Q: The target is a peptidylprolyl isomerase: MSDIEAKWTVEEVNGDSVSKKDLVSYLQESGNNDFLVAHKLNGKLASVVKTAKKPALVAAYKTLFETKQFRSSNEAPASEVKKEKTVAHENKAEKEQVVEEAKYTKKVSKKGSGDRMPKKGDRVSVFYTGRLENGTEFDSNVKAKGRKAPTPLVFKVGTGRVIRGWDEALMTMVKGEKATLTIQPDWAYGQRGVEAAGIPPNATLIFDVELVDLE

The starting binder is a nanobody, numbered sequentially along its chain: EVQLVESGGGLVQPGRSLTLSCAASGFTYYFDLMGWYRQAPGKQRELVAAIFGERTNYADSVKGRFTISRDNAKNSIYLQMNSLRPEDTALYYCAKEDIHYGGGGGDEGYDYWGQGTQVTVSS

Computed backbone of the complex, before any changes:
């Protein structure tokens, strides 16, 4: 069994440069037959391309590398896998694999006001301090820069412009709320980390965050 | 696809200043590592400055003279180079890490590199 290297980044697969045909072809060549049946990618390439929707293919691409359901050399070709057997335990396992567990926890340290929480695309303004588990600070925007008051980070939440733990957690907060977020590496910087920023591989990150504005 | 375009290089006298710009096109990520590297003829490419969030890091040879900054609204980073010396003569590259899935860890951990902009410091 050989490791399969990801051919495209997440941005590439969502963009116009990677077609449905490209995705189906790659997935059929790379995924094992159980994976292909689960994602309705079994069968002839042309037939699968006609029926597949690109968002579902992008989700399947991500799932392949998360679950590592790669094809071995001794499996039948995807085009010859005709029978889809819907066994309750297989469907239940696949549904559980599709439903991701939250990979962060939030502990509120100051209540906010109101009941409005950000939705995807809302503009949020955030102060933060990020630390490693050992307490070492790696980044913060709450400190004054010389004589200038600190300014919050402003971005559209839920759009993938920050680590996933932030996108998920901030959409549960209300204006004025302060919280400590503990974010697992899968929803932060993963196995790679960011060495130049002092974030090692597989680091769990602790963020003190304040949602100061929501538009 | 991310593309990085450097600008602002040129020929300057020692002691003068220059500002390099690097614009990123395509999808951008606010907490990606970005940086400036330089390569003089016959030498290895070396780190000049890197930025991550509000955190900056500099090579010892440029500390106090160079300043890296980021403008998230313009998807750009800058390198303000003051008190330039002949030893700063090099091809300056902008680099960016992609922390999304599948980031490859190219040279020095960066996934995207610009074509470079030449800085020449001489009388």
């Amino acid at each position: 069994m050989s490791d399969i290297e990801a051919k495209w980044t997440v941005e590439e697969v969502n963009g116009d440069s990677v077609s449905k045909k490209d995705l189906v072809s790659y997935l059929q060549e790379s995924g094992n037959n159980d994976f292909l049946v689960a994602h309705k990618l079994n069968g002839k390439l042309a037939s699968v391309v006609k029926t597949a929707k690109k968002p579902a293919l992008v989700a399947a691409y991500k799932t392949l590398f998360e679950t590592k359901q790669f094809r071995s050399s001794n499996e039948a070709p995807a085009s010859e896998v005709k029978k889809e057997k819907t066994v309750a335990h297989e469907n239940k396992a696949e549904k559980e694999q599709v439903v991701e567990e939250a990979k962060y926890t939030k502990k509120v340290s100051k209540k906010g006001s109101g009941d409005r929480m950000p939705k995807k695309g809302d503009r949020v303004s955030v102060f933060y301090t990020g630390r490693l588990e050992n307490g070492t600070e790696f980044d913060s925007n709450v400190k004054a820069k010389g004589r200038k008051a600190p300014t919050p980070l402003v971005f559209k939440v839920g759009t993938g412009r920050v680590i996933r733990g932030w996108d998920e957690a901030l959409m549960t907060m209300v204006k004025g709320e302060k919280a400590t977020l503990t974010i697992q590496p899968d929803w932060a910087y993963g196995q790679r980390g960011v060495e130049a920023a002092g974030i090692p591989p597989n680091a769990t990150l602790i963020f003190d965050v304040e949602l100061v504005d929501l538009e | 696809e991310v593309q990085l375009v450097e600008s602002g290089g040129g020929l300057v006298q020692p002691g003068r200043s220059l500002t390099l710009s690097c614009a990123a096109s395509g999808f951008t990520y606010y907490f990606d590592l970005m940086g400036w590297y330089r390569q003089a003829p016959g030498k290895q490419r070396e780190l000049v400055a890197a930025i991550f969030g509000e955190r900056t890091n500099y090579a010892d040879s440029v500390k106090g003279r160079f300043t890296i900054s980021r403008d998230n609204a313009k998807n750009s980073i800058y390198l303000q180079m003051n008190s330039l010396r002949p030893e700063d003569t090099a091809l300056y590259y902008c680099a960016k890490e992609d922390i999304h899935y599948g980031g490859g860890g190219g040279d020095e951990g960066y996934d995207y590199w610009g074509q470079g902009t030449q800085v020449t410091v001489s009388s």

A: All structures and binding outcomes here are computed predictions, not measurements.

Q: Do T28Q and G109W make the nanobody a weaker binder?

A: No, a stronger one in the prediction, and this mutant becomes the baseline. In CDR3, Gly109's backbone hydrogen bond to target Arg192 gives way to Trp109 packing against target Tyr189 and Arg192, plausibly burying more surface. In CDR1, position 28 still hydrogen-bonds to target Arg161, now through its backbone. The pose shifts, and neither substitution can take sole credit.

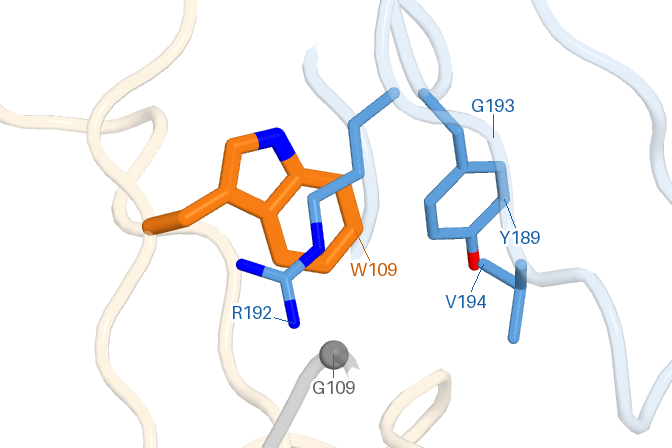
G109W beside target Tyr189 and Arg192, with the old side chain gray, the new one orange and target residues blue. In every panel, a dashed line is a polar contact in that particular model; the text goes by what most predictions agree on, which may be fewer bonds.

Q: With Y29W and F52I, would the binder hold on more firmly?

A: No, far less firmly, as modelled. Trp29 makes broader contact than tyrosine, along target Gly160 to Ile163, but its neighbours Gln28 and Tyr30 lose contacts with target Arg161. In CDR2, Ile52 lacks Phe52's reach to target Phe138 and Ile199, probably underfilling that hydrophobic patch.

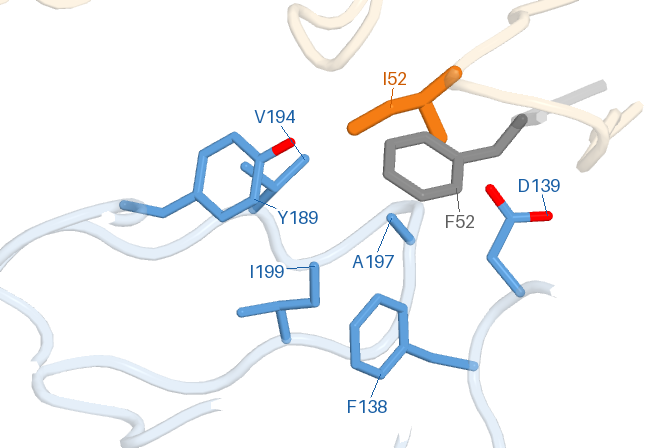
F52I among target Phe138, Tyr189, Val194 and Ile199.

Q: True or false: with F27L and F31L, the binder no longer binds as well as the baseline.

A: False; it is predicted to bind better, and both CDR1 substitutions join the baseline. Leu27 keeps target Arg161 but lets go of Gly160. Leu31 gives up target Val162 while staying against Tyr128, Leu153 and Trp166. Leucine may fit this hydrophobic pocket more comfortably, though the contacts alone don't explain the gain.

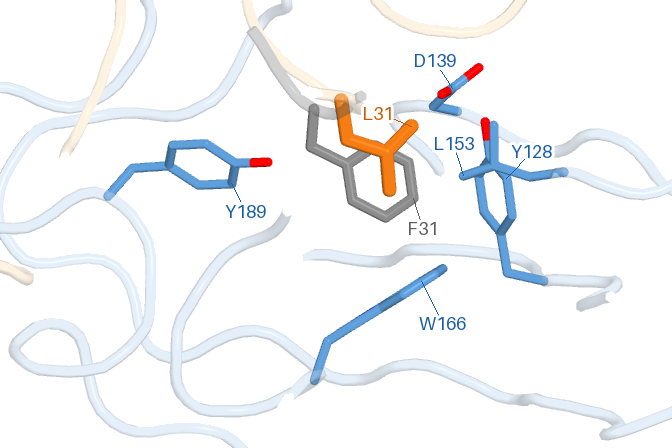
F31L with target Tyr128, Leu153 and Trp166.

Q: Do Q28S and G53S weaken binding?

A: Yes, greatly, in the prediction. In the baseline, Gln28's backbone bonds to target Arg161, and Gly53 grazes target Tyr128 and Asp139. Serine might crowd that spot, but the mutant has no reliable modelled placement, so this is conjecture.

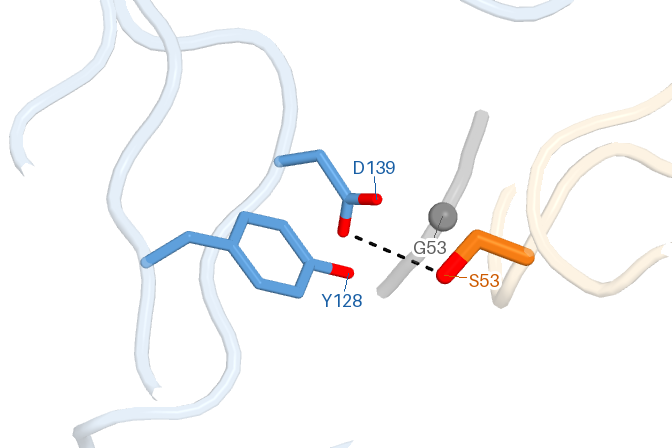
G53S near target Tyr128 and Asp139.

Q: Would E54Y and G106M give a firmer hold?

A: No, a far looser one is expected. Tyr54 gains packing against target Tyr128 but forfeits Glu54's salt bridge to target Lys145, which suggests the charge matters. Met106 only brushes the target, where glycine had no lasting contact, and in the shifted pose Trp109 leaves target Tyr189.

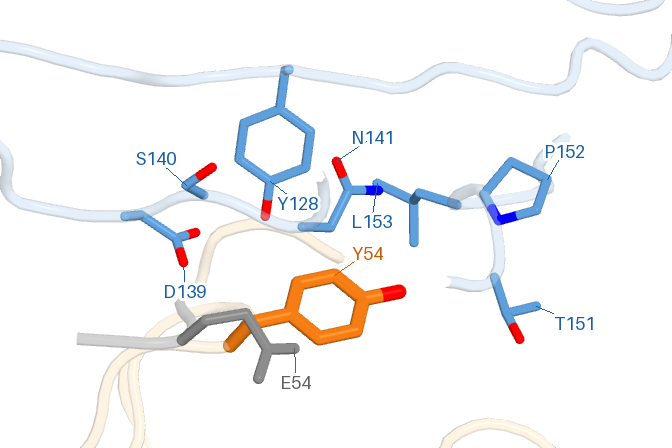
E54Y beside target Tyr128, Ser140 and Asn141.

Q: True or false: E54Q with W109G falls short of the baseline.

A: True, its computed binding is weaker. Gln54 keeps glutamate's packing, but the salt bridge to target Lys145 becomes a hydrogen bond. Gly109 loses tryptophan's packing against target Tyr189 and Arg192. Either loss could be responsible.

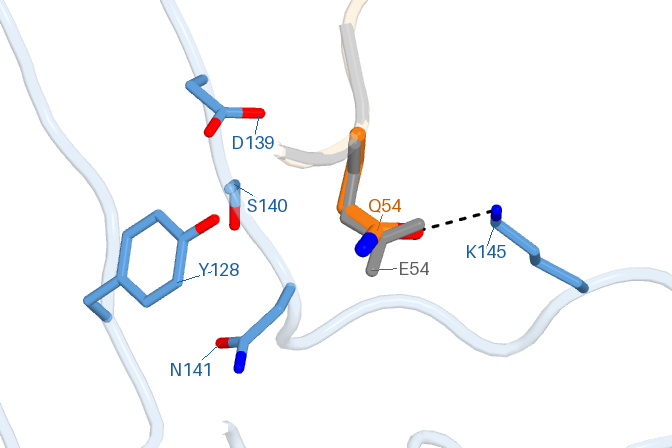
E54Q with target Asp139, Asn141 and Lys145.

Q: Do R55L and Y101K make a weaker binder?

A: Yes, weaker, by prediction. Arg55 hydrogen-bonds to the backbone of target Phe138 and Ala197, which a leucine side chain cannot do. Tyr101 lies against target Gly160, Arg164 and Asp167, whereas Lys101 merely skims target Arg192.

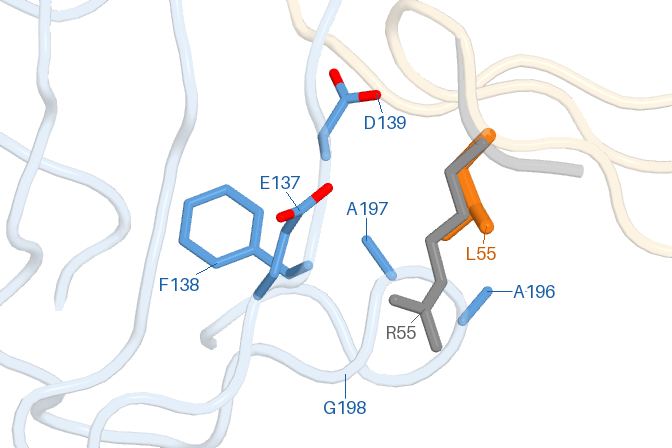
R55L near target Phe138, Asp139 and Ala197.

Q: Would the binder grip more tightly with L31Y and A50W?

A: No, far less tightly in the model, despite new contacts. Tyr31 adds hydrogen bonds to target Tyr128 and Asp139 but loses Leu153. Trp50 presses against target Ala196 and Ala197, where alanine hardly reached. The added bulk may displace the binder, since the pose shifts and Phe52 parts from target Phe138 and Asp139.

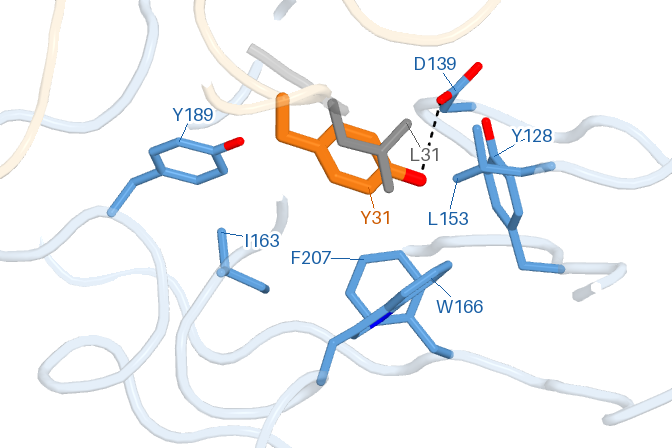
L31Y among target Tyr128, Asp139, Leu153 and Trp166.

Q: True or false: with L31V and G103L, binding drops below the baseline.

A: True, and the predicted drop is large. Val31 keeps the backbone hydrogen bond to target Tyr189 but none of leucine's packing, probably because it is too short for the pocket. Position 103 goes from a glancing contact with target Glu100 to nothing stable.

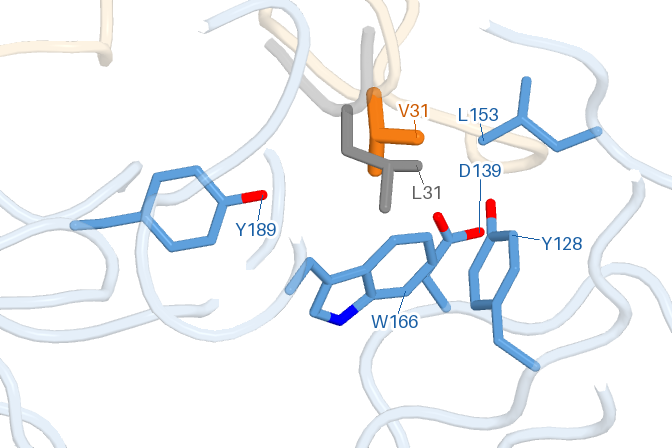
L31V with target Tyr128, Leu153 and Trp166.

Q: Is binding weaker with E108F and D111W?

A: Yes, it is computed to be weaker. Asp111's salt bridge to target Arg192 disappears, and Trp111 finds no lasting partner. Position 108 has none before or after. Aromatic rings seem to offer little without a surface to lie against.

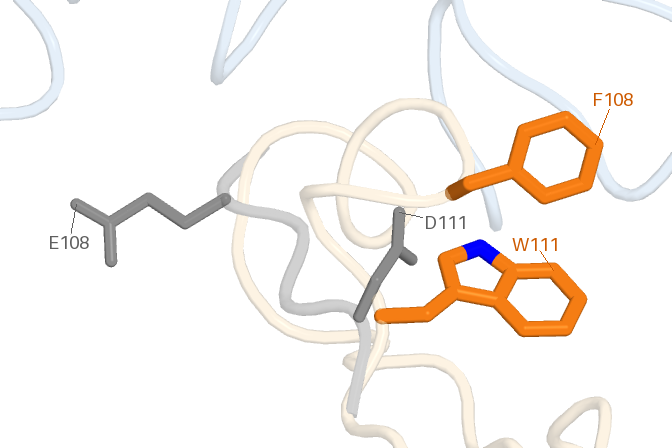
E108F and D111W, with no target residue near enough to be drawn.

Q: Would Q28T and W109G tighten the hold?

A: No, they loosen it in the prediction. Thr28 preserves the backbone hydrogen bond to target Arg161, while Gly109 gives up the packing against target Tyr189 and Arg192. That points toward the tryptophan, although the pose also shifts and neither substitution is isolated.

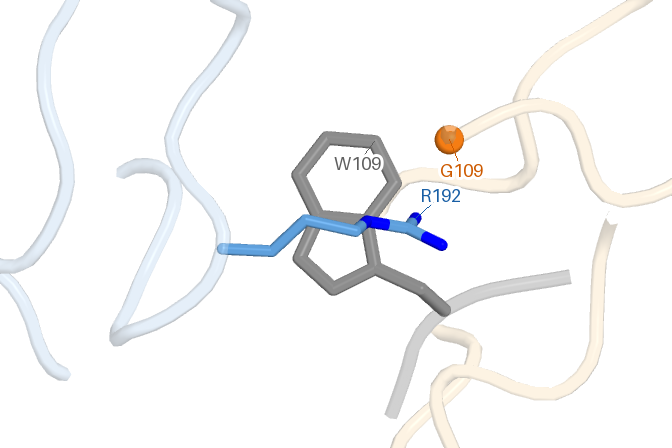
W109G beside target Arg192.

Q: True or false: the mutant with L31F and I99N binds less well than the baseline.

A: True, far less well, as modelled. Phe31 regains target Val162 but loses its backbone hydrogen bond to target Tyr189. Polar Asn99 scarcely meets that tyrosine, which Ile99 packs against, and Trp109 leaves it too. Since earlier baselines accommodate Phe31, the loss of cover on target Tyr189 may be the larger problem.

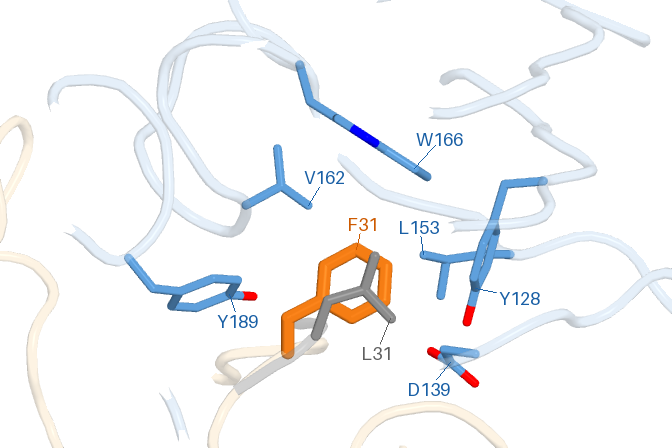
L31F among target Tyr128, Val162, Trp166 and Tyr189.

Q: Do L31Y and G106A weaken the binder?

A: Yes, predicted binding is far weaker, and no dependable pose emerges to explain it. Gly106 has no stable target contact in the baseline, whereas Leu31 sits in the hydrophobic pocket. With both Tyr31 mutants faring badly, suspicion falls on tyrosine's size and hydroxyl.

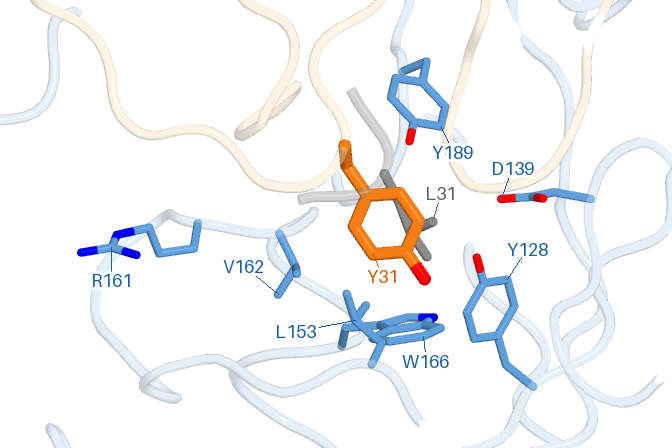
L31Y with target Tyr128, Leu153 and Trp166.

Q: With Y29A and R55I, would the binder hold more firmly?

A: No, it is expected to hold far less firmly. Ala29 retains only a trace of tyrosine's packing against target Gly160 and Arg161. Ile55 still lies against target Phe138 and Ala197 but makes none of Arg55's hydrogen bonds, suggesting that packing alone is insufficient there.

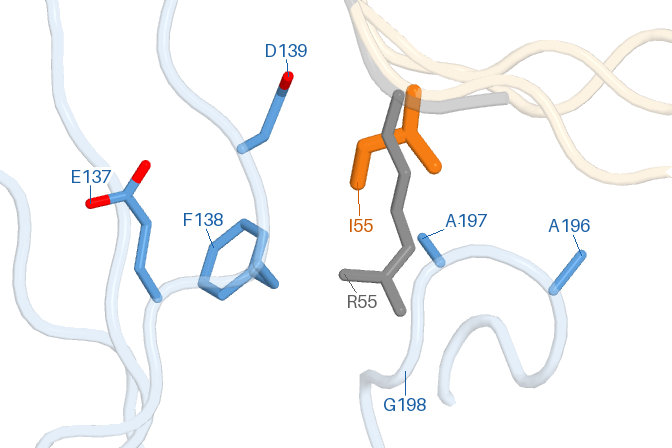
R55I beside target Phe138, Asp139 and Ala197.

Q: True or false: W109E and Y110E leave binding poorer than the baseline's.

A: True, poorer in the prediction. Despite its opposite charge, Glu109 forms no salt bridge with target Arg192, and tryptophan's packing there and against target Tyr189 is gone. Position 110 has no steady partner either way.

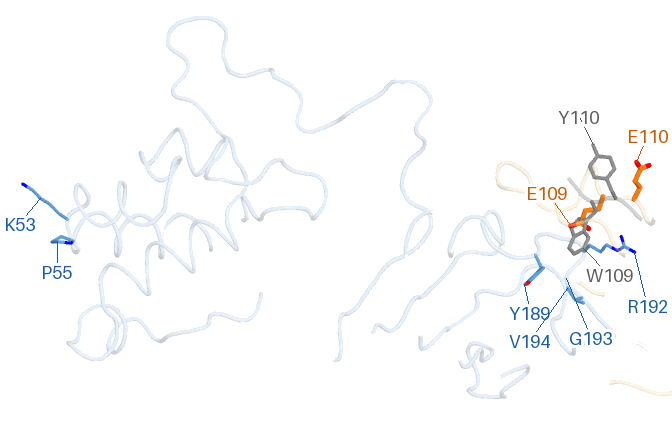
W109E and Y110E with target Tyr189 and Arg192.

Q: Do F52L and Y112V make a weaker binder?

A: Yes, a far weaker one, as computed. Phe52 spans target Phe138, Asp139, Tyr189, Val194, Ala197 and Ile199, while Leu52 keeps only Ala197. Neither tyrosine nor valine at 112 steadily engages the target, so the missing ring at 52 is the likelier cause.

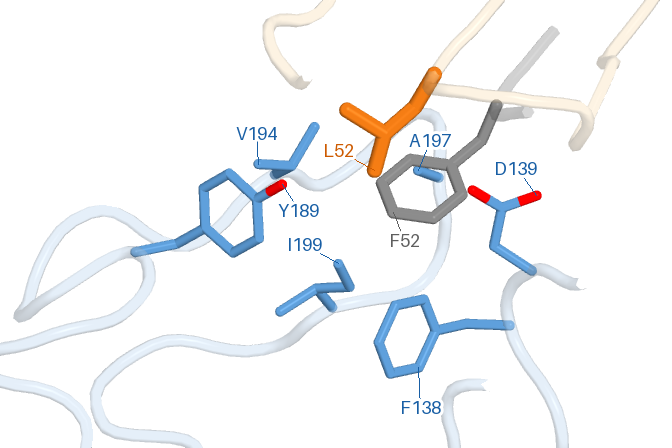
F52L among target Phe138, Tyr189, Ala197 and Ile199.

Q: Which design comes out best overall?

A: The one carrying F27L, T28Q, F31L and G109W, predicted to bind far better than the start: EVQLVESGGGLVQPGRSLTLSCAASGLQYYLDLMGWYRQAPGKQRELVAAIFGERTNYADSVKGRFTISRDNAKNSIYLQMNSLRPEDTALYYCAKEDIHYGGGGGDEWYDYWGQGTQVTVSS

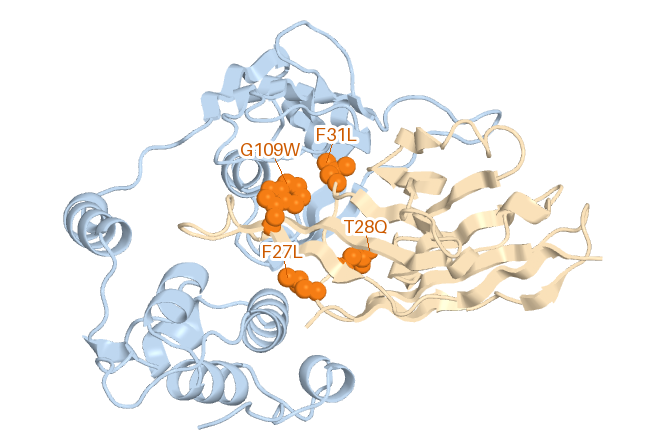
The final complex, with the target pale blue, the binder pale orange and side chains that differ from the start as orange spheres.

Q: What does this target want from a binder?

A: The substitutions come in pairs, so preferences at single positions are inferences. In CDR1, the predictions favor leucine at 31 for the pocket of target Tyr128, Leu153 and Trp166, with Tyr29 and Tyr30 against target Arg161.

In CDR2, they favor phenylalanine at 52 across the hydrophobic patch, a negative charge at 54 for target Lys145, and arginine at 55 to hydrogen-bond to the target's backbone. In CDR3, they favor hydrophobic Ile99 and Trp109 over target Tyr189, Tyr101 beside target Arg164, and acidic Glu97 and Asp111 paired with target Arg192.

They disfavor valine or tyrosine at 31, aliphatic replacements at 52, stripping the ring from 109, and possibly extra bulk at 50 or 53. They also argue against trading the salt bridges, or Arg55's hydrogen bonds, for hydrophobic side chains.